Interviewer: A phenylalanine stands out on the helix at this site. What protein is it in?

Designer: A putative DNA-invertase from Pseudomonadota, possibly just one domain of it. Every target–binder complex here is a model, so every binding outcome is a prediction.

Interviewer: The target sequence is: MSRIFAYCRISTLDQTTENQRREIESAGFKIKPQQIIEEHISGSAATSERPGFNRLLARLKCGDQLIVTKLDRLGCNAMDIRKTVEQLTETGIRVHCLALGGIDLTSPTGKMMMQVISAVAEFERDLLLERTHSGIVRARGAGKRFWSTTCVK

The starting design, a 66-residue minibinder, is: SEKEFYERLLRRFKRAASEIIKKFNKALKETDDPEEKKILAAQRKAAIKLLESRAKEIEELIKEAS

How do they meet?

Designer: Two binder helices lie against a hydrophobic stripe that includes V116, V120, that phenylalanine, F123, and L127. Here, residues numbered above 66 are the target's, and the rest are the binder's.

Interviewer: What does E64K do? E64, on helix 2, only grazes K144.

Designer: The prediction hardly moves, so the starting design remains the current lead. The lysine finds no lasting partner.

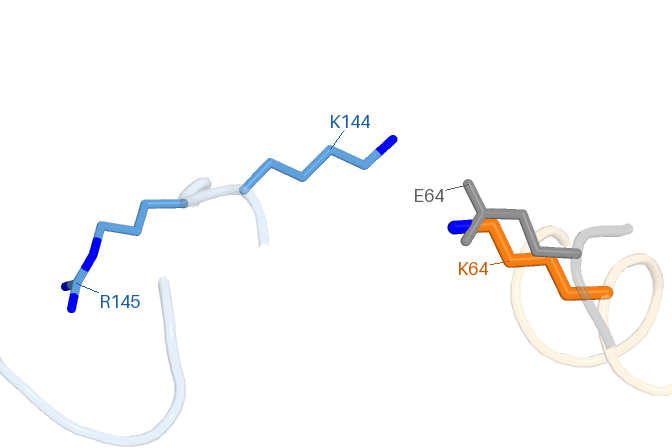
E64K near K144 and R145, with the old side chain gray, the new one orange and target residues blue. In every panel, a dashed line is a polar contact in that particular model; some don't hold up in repeat predictions, and the text doesn't count them.

Interviewer: And Q43Y? Q43, on helix 2, rests on I103 and hydrogen-bonds to the T109 backbone.

Designer: The modelled interface holds level, and level mutants aren't kept. Tyrosine bonds to the L100 backbone and touches L100, I103 and T109, apparently an even trade.

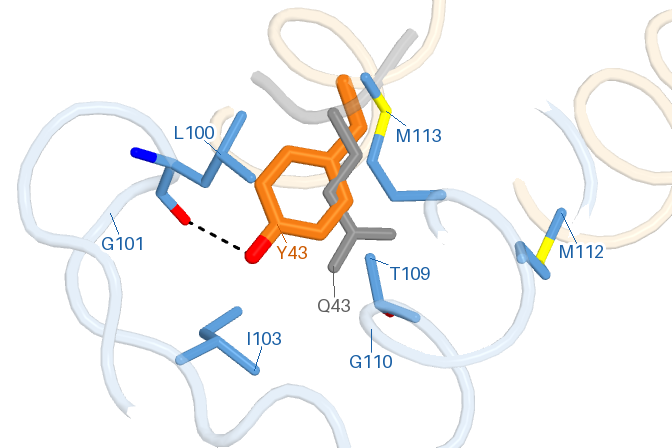
Q43Y with target L100, I103 and T109.

Interviewer: On helix 1, I20 sits against V116. What about I20L?

Designer: A predicted gain, making this the current lead. Leucine keeps V116 and adds Q115, so its different branching probably fits better.

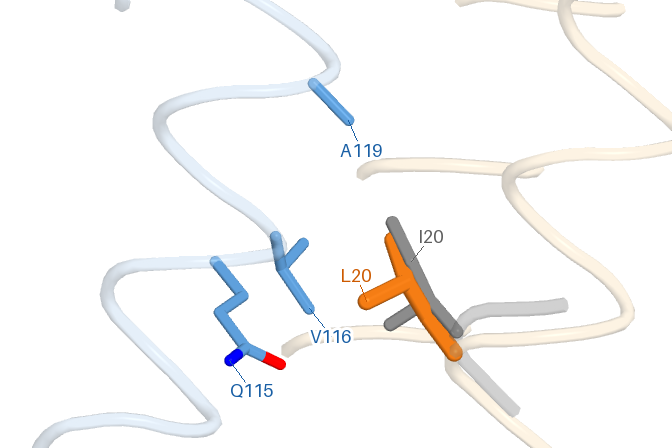
I20L beside target Q115 and V116.

Interviewer: I39Y+L61V changes helix 2 residues that touch I103 and F146, respectively. The result?

Designer: The modelled interface deteriorates, and both swaps are dropped. Y39 only skims G101, and V61 only skims R145. Looser packing at either could be responsible.

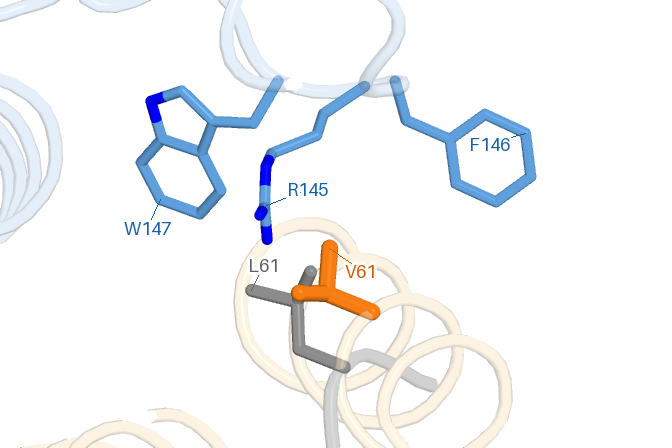
L61V near target R145, F146 and W147.

Interviewer: What of F5Y+Q43N? F5, on helix 1, lies against E130, and Q43 against I103.

Designer: The modelled interface improves, and both carry forward. Y5 keeps E130 and hydrogen-bonds to the D126 backbone, while N43 bonds to the L100 backbone and touches T109. Y6, L9 and L40 gain packing, though R54 loses a salt bridge to E124. The backbone bonds may help, but neither swap is tested alone.

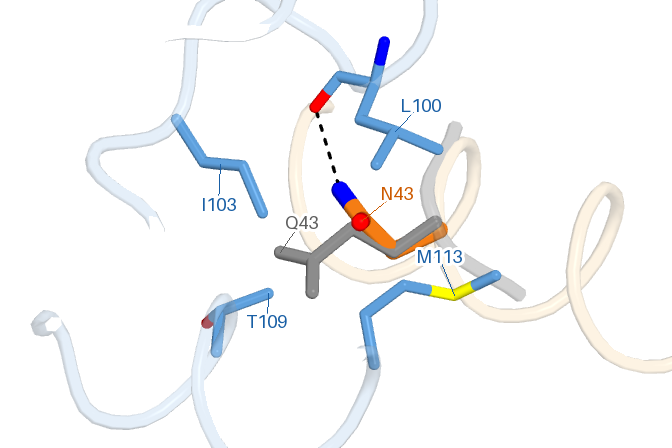
Q43N among target L100, I103 and T109.

Interviewer: L50, midway along helix 2, leans on V120. How does L50Q fare?

Designer: It brings a predicted loss, so leucine stays. Glutamine makes no stable contact, probably because its polar amide suits this greasy patch poorly.

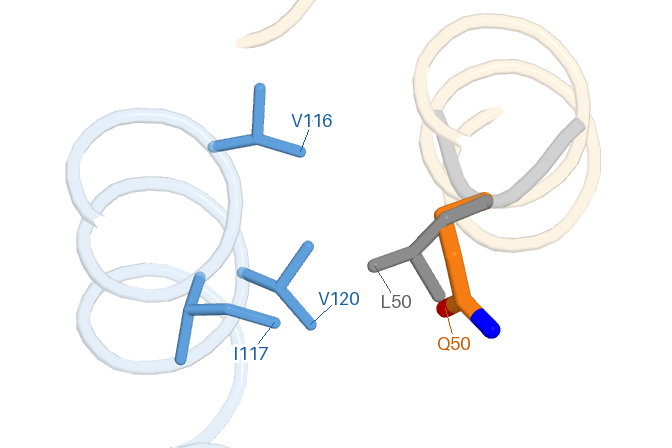
L50Q facing target V116, I117 and V120.

Interviewer: And L50I+R54G? Both old residues touch V120, and R54 also meets F123.

Designer: Essentially no predicted change. I50 shifts to V116, G54 scarcely reaches F123, and F24 and N43 pick up M113, which may compensate.

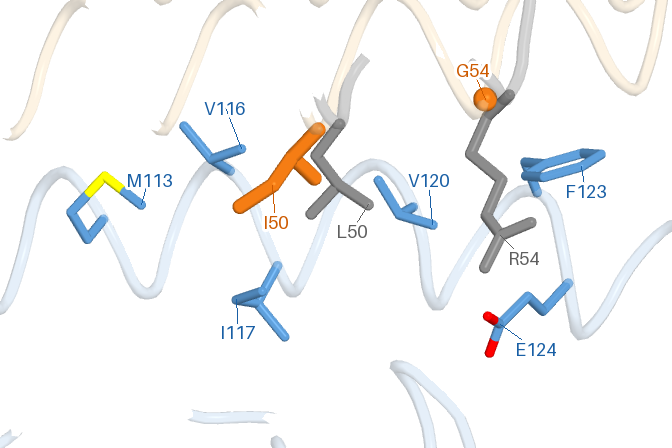
L50I+R54G with target V116, V120 and F123.

Interviewer: What if R54Q alone replaces that arginine over V120 and F123?

Designer: Again the prediction is level. Glutamine keeps V120, while neighbouring contacts are both gained and lost. Arginine seems dispensable here.

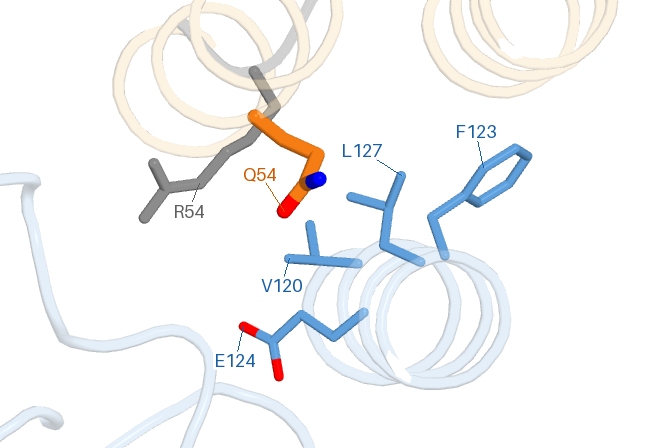
R54Q near target V120, F123 and E124.

Interviewer: Take E2D+L40K. E2, on helix 1, is near the similarly charged E130, and L40, on helix 2, rests on T109.

Designer: A large predicted loss rules it out. D2 remains near E130 and K40 only brushes T109, although F24 gains V116 and R54 regains E124. Lost leucine packing is a plausible cause, but E2D could contribute.

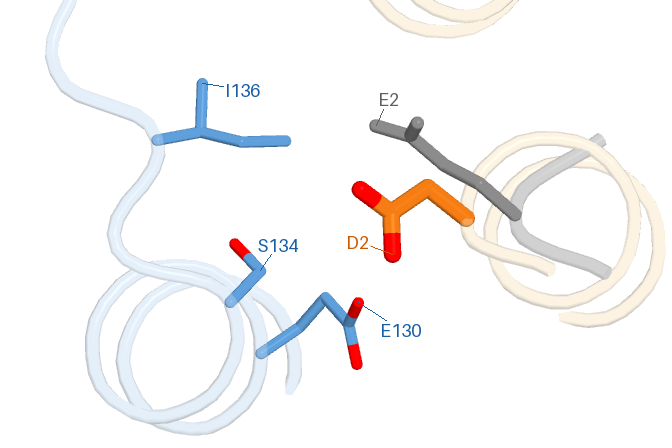
E2D near target E130 and S134.

Interviewer: How about L9A+L40E? L9, on helix 1, contacts F123 and D126, and L40 has T109.

Designer: The modelled interface deteriorates sharply, and the mutant is discarded. The binder has no reliable placement, so its contacts can't be read. Removing both leucines may strip away too much hydrophobic support.

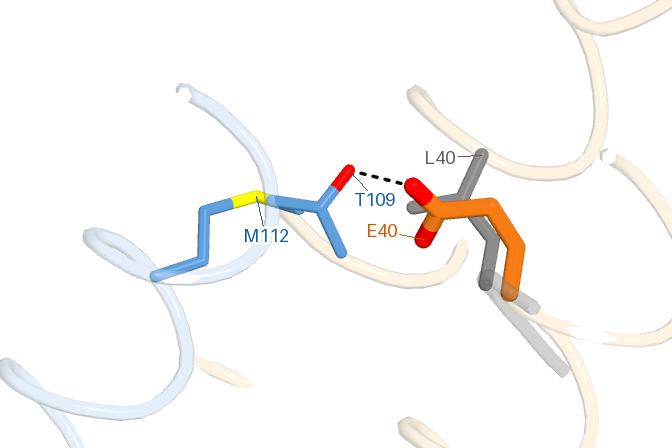
L40E with target T109 and M112.

Interviewer: And F24Y+I39V? F24, on helix 1, covers M112, while I39 skims L100, G101 and I103.

Designer: Neither a predicted gain nor a loss. Y24 keeps M112 and hydrogen-bonds to the M113 backbone, and V39 settles on G101. An added hydrogen bond evidently guarantees nothing.

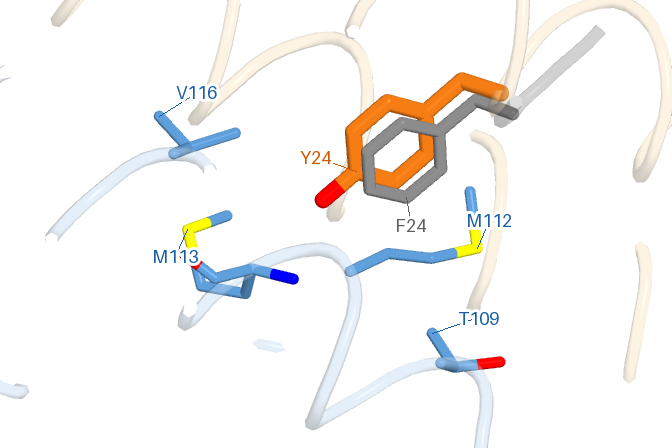
F24Y beside target M112 and M113.

Interviewer: What happens with E2D+R12L? E2 is near E130, and R12, on helix 1, forms a salt bridge with D126.

Designer: The predicted loss is large, so neither is kept. D2 still faces E130, L12 has no stable partner, and L9 loses D126, though R54 regains E124. The broken D126 bridge may matter, but E2D is also in that earlier large loss, so the cause stays open.

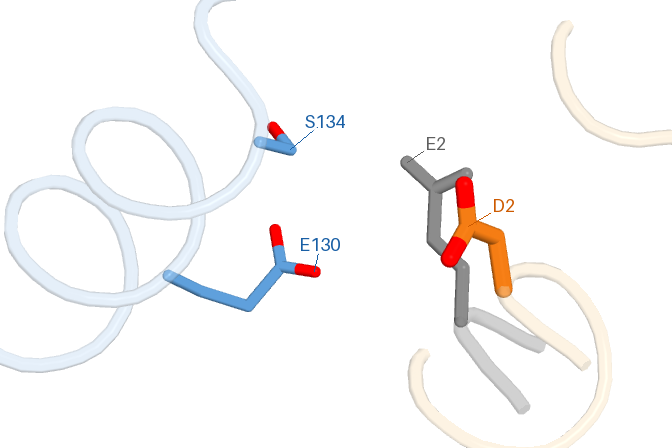
E2D with target E130 and S134.

Interviewer: Consider A42L+E57R on helix 2. A42 has no regular contact, and E57 just brushes F123 and L127.

Designer: The modelled interface improves, and this mutant becomes the current lead. L42 reaches L100, and L9 adds L127. The extra hydrophobic packing may explain it. R57 lies near the positive R131, which suggests no benefit, but the swaps can't be separated.

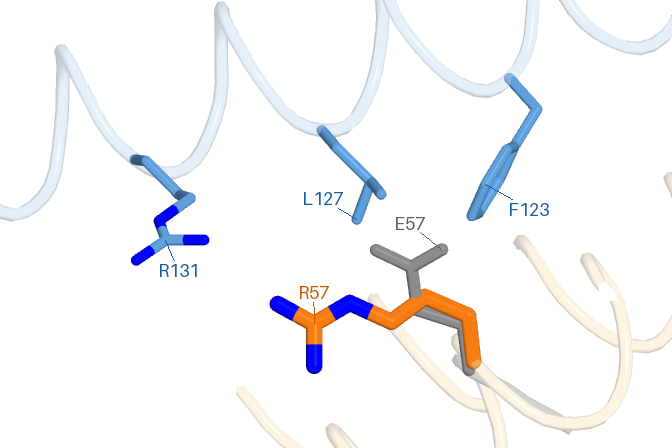
E57R near target F123, L127 and R131.

Interviewer: And A47I+L61R? On helix 2, A47 nestles against M113 and V116, and L61 now lies on L127.

Designer: A steep predicted loss, so the current lead stands. I47 keeps alanine's partners, and R61 approaches R131. F13 loses V120, and F123 trades R54 and I58 for R12 and A16. Crowding at 47 or repulsion at 61 might shift the helices.

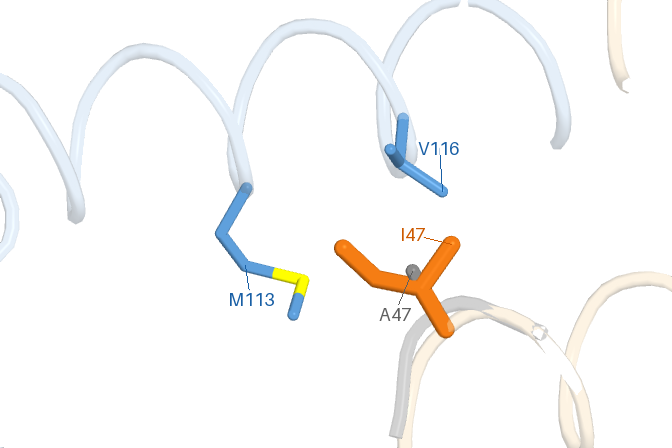
A47I against target M113 and V116.

Interviewer: Back at the leucine on V120, what does L50M do?

Designer: The modelled interface is about as good as before. Methionine reaches M113 and I117 instead, and F24 adds M113. Hydrophobic character seems to matter more here than exact shape.

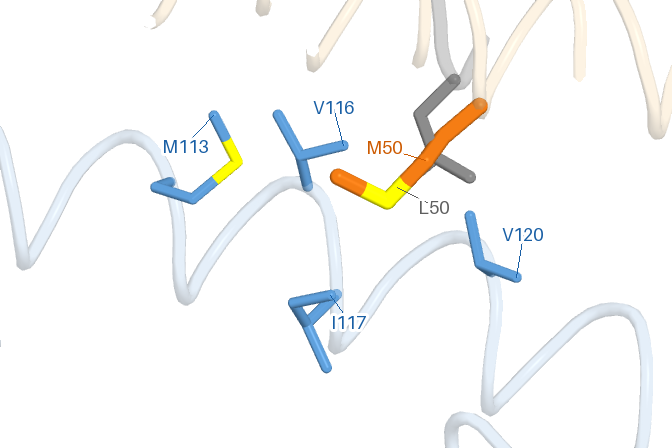
L50M among target M113, I117 and V120.

Interviewer: What about L9K+A16T on helix 1? L9 touches F123, D126 and L127, while A16 has no consistent partner.

Designer: It comes out even in the prediction. K9 forms a salt bridge with D126, T16 grazes A119, and I58 gains L127. The bridge may offset the lost leucine packing.

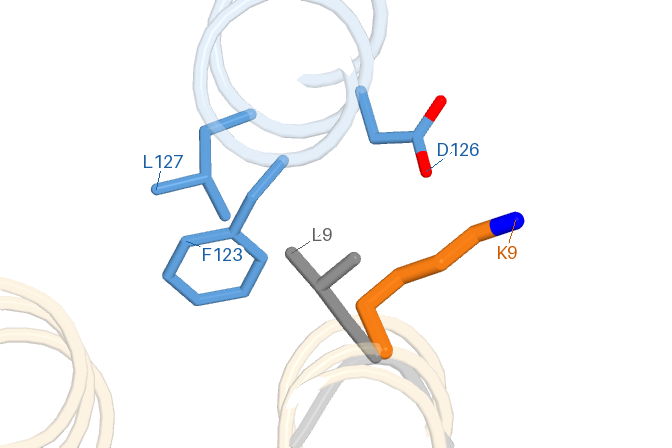
L9K with target F123, D126 and L127.

Interviewer: And K26R+L50M? K26, on helix 1, holds no target contact, and L50 has V120.

Designer: Little changes in the predicted outcome. R26 stays unengaged and M50 meets I117. F24 and N43 gain M113 while L9 loses L127, perhaps balancing out.

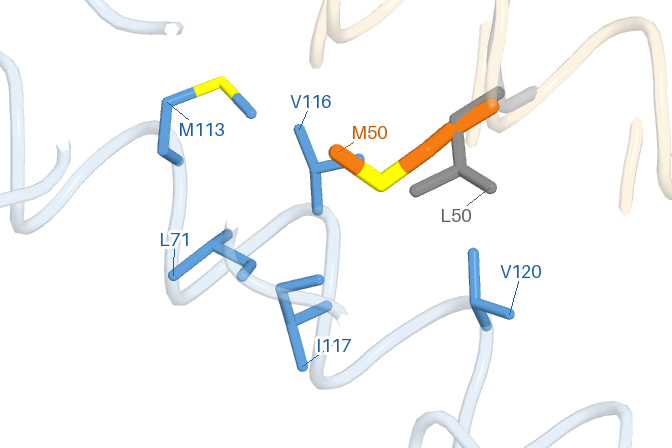
L50M near target M113, I117 and V120.

Interviewer: How does K23R+L61F do? K23, on helix 1, hydrogen-bonds to Q115, and L61 rests on L127.

Designer: The modelled interface neither improves nor deteriorates. Arginine preserves the bond, and phenylalanine keeps L127 while adding R131, so both seem adequate substitutes.

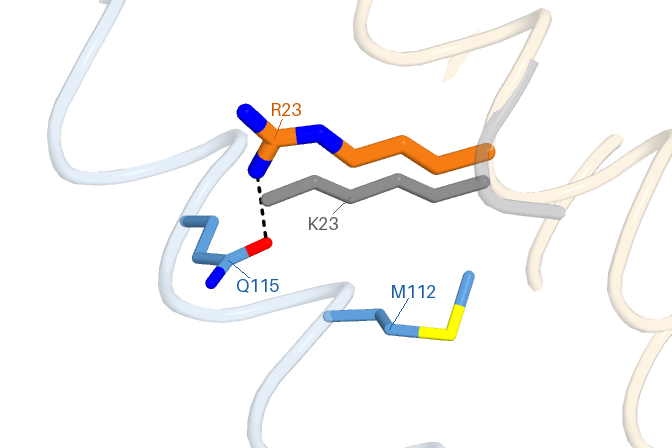
K23R beside target M112 and Q115.

Interviewer: Which design is best overall?

Designer: The one carrying F5Y+I20L+A42L+Q43N+E57R, a large predicted gain over the start, with a confidently modelled interface. Its sequence is: SEKEYYERLLRRFKRAASELIKKFNKALKETDDPEEKKILALNRKAAIKLLESRAKRIEELIKEAS

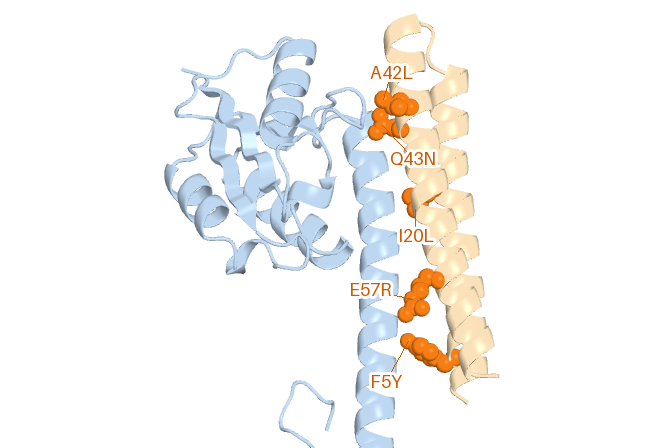
The final complex, with the target pale blue, the binder pale orange and side chains that differ from the start as orange spheres.

Interviewer: So what does this target want from a binder?

Designer: The predictions favor hydrophobic cover from M112 to L127. Helix 1 supplies Y6, L9, F13, L20, F24 and A27, and helix 2 supplies A47, L50, L51, I58 and L61. Several are never varied, so their roles rest on contacts alone. Leucine beats isoleucine at 20, position 50 takes leucine or methionine, and 54 tolerates glutamine.

Around that core, the favored design puts L40 on T109 and L42 on L100. It also has hydrogen-bonding side chains: Y5 to the D126 backbone, N43 to the L100 backbone and K23 to Q115.

The clearest thing to avoid is a polar residue like glutamine at 50. Paired swaps also caution, less certainly, against charge at 40, bulk at 39 or 47, valine or arginine at 61, alanine at 9, leucine at 12 and aspartate at 2.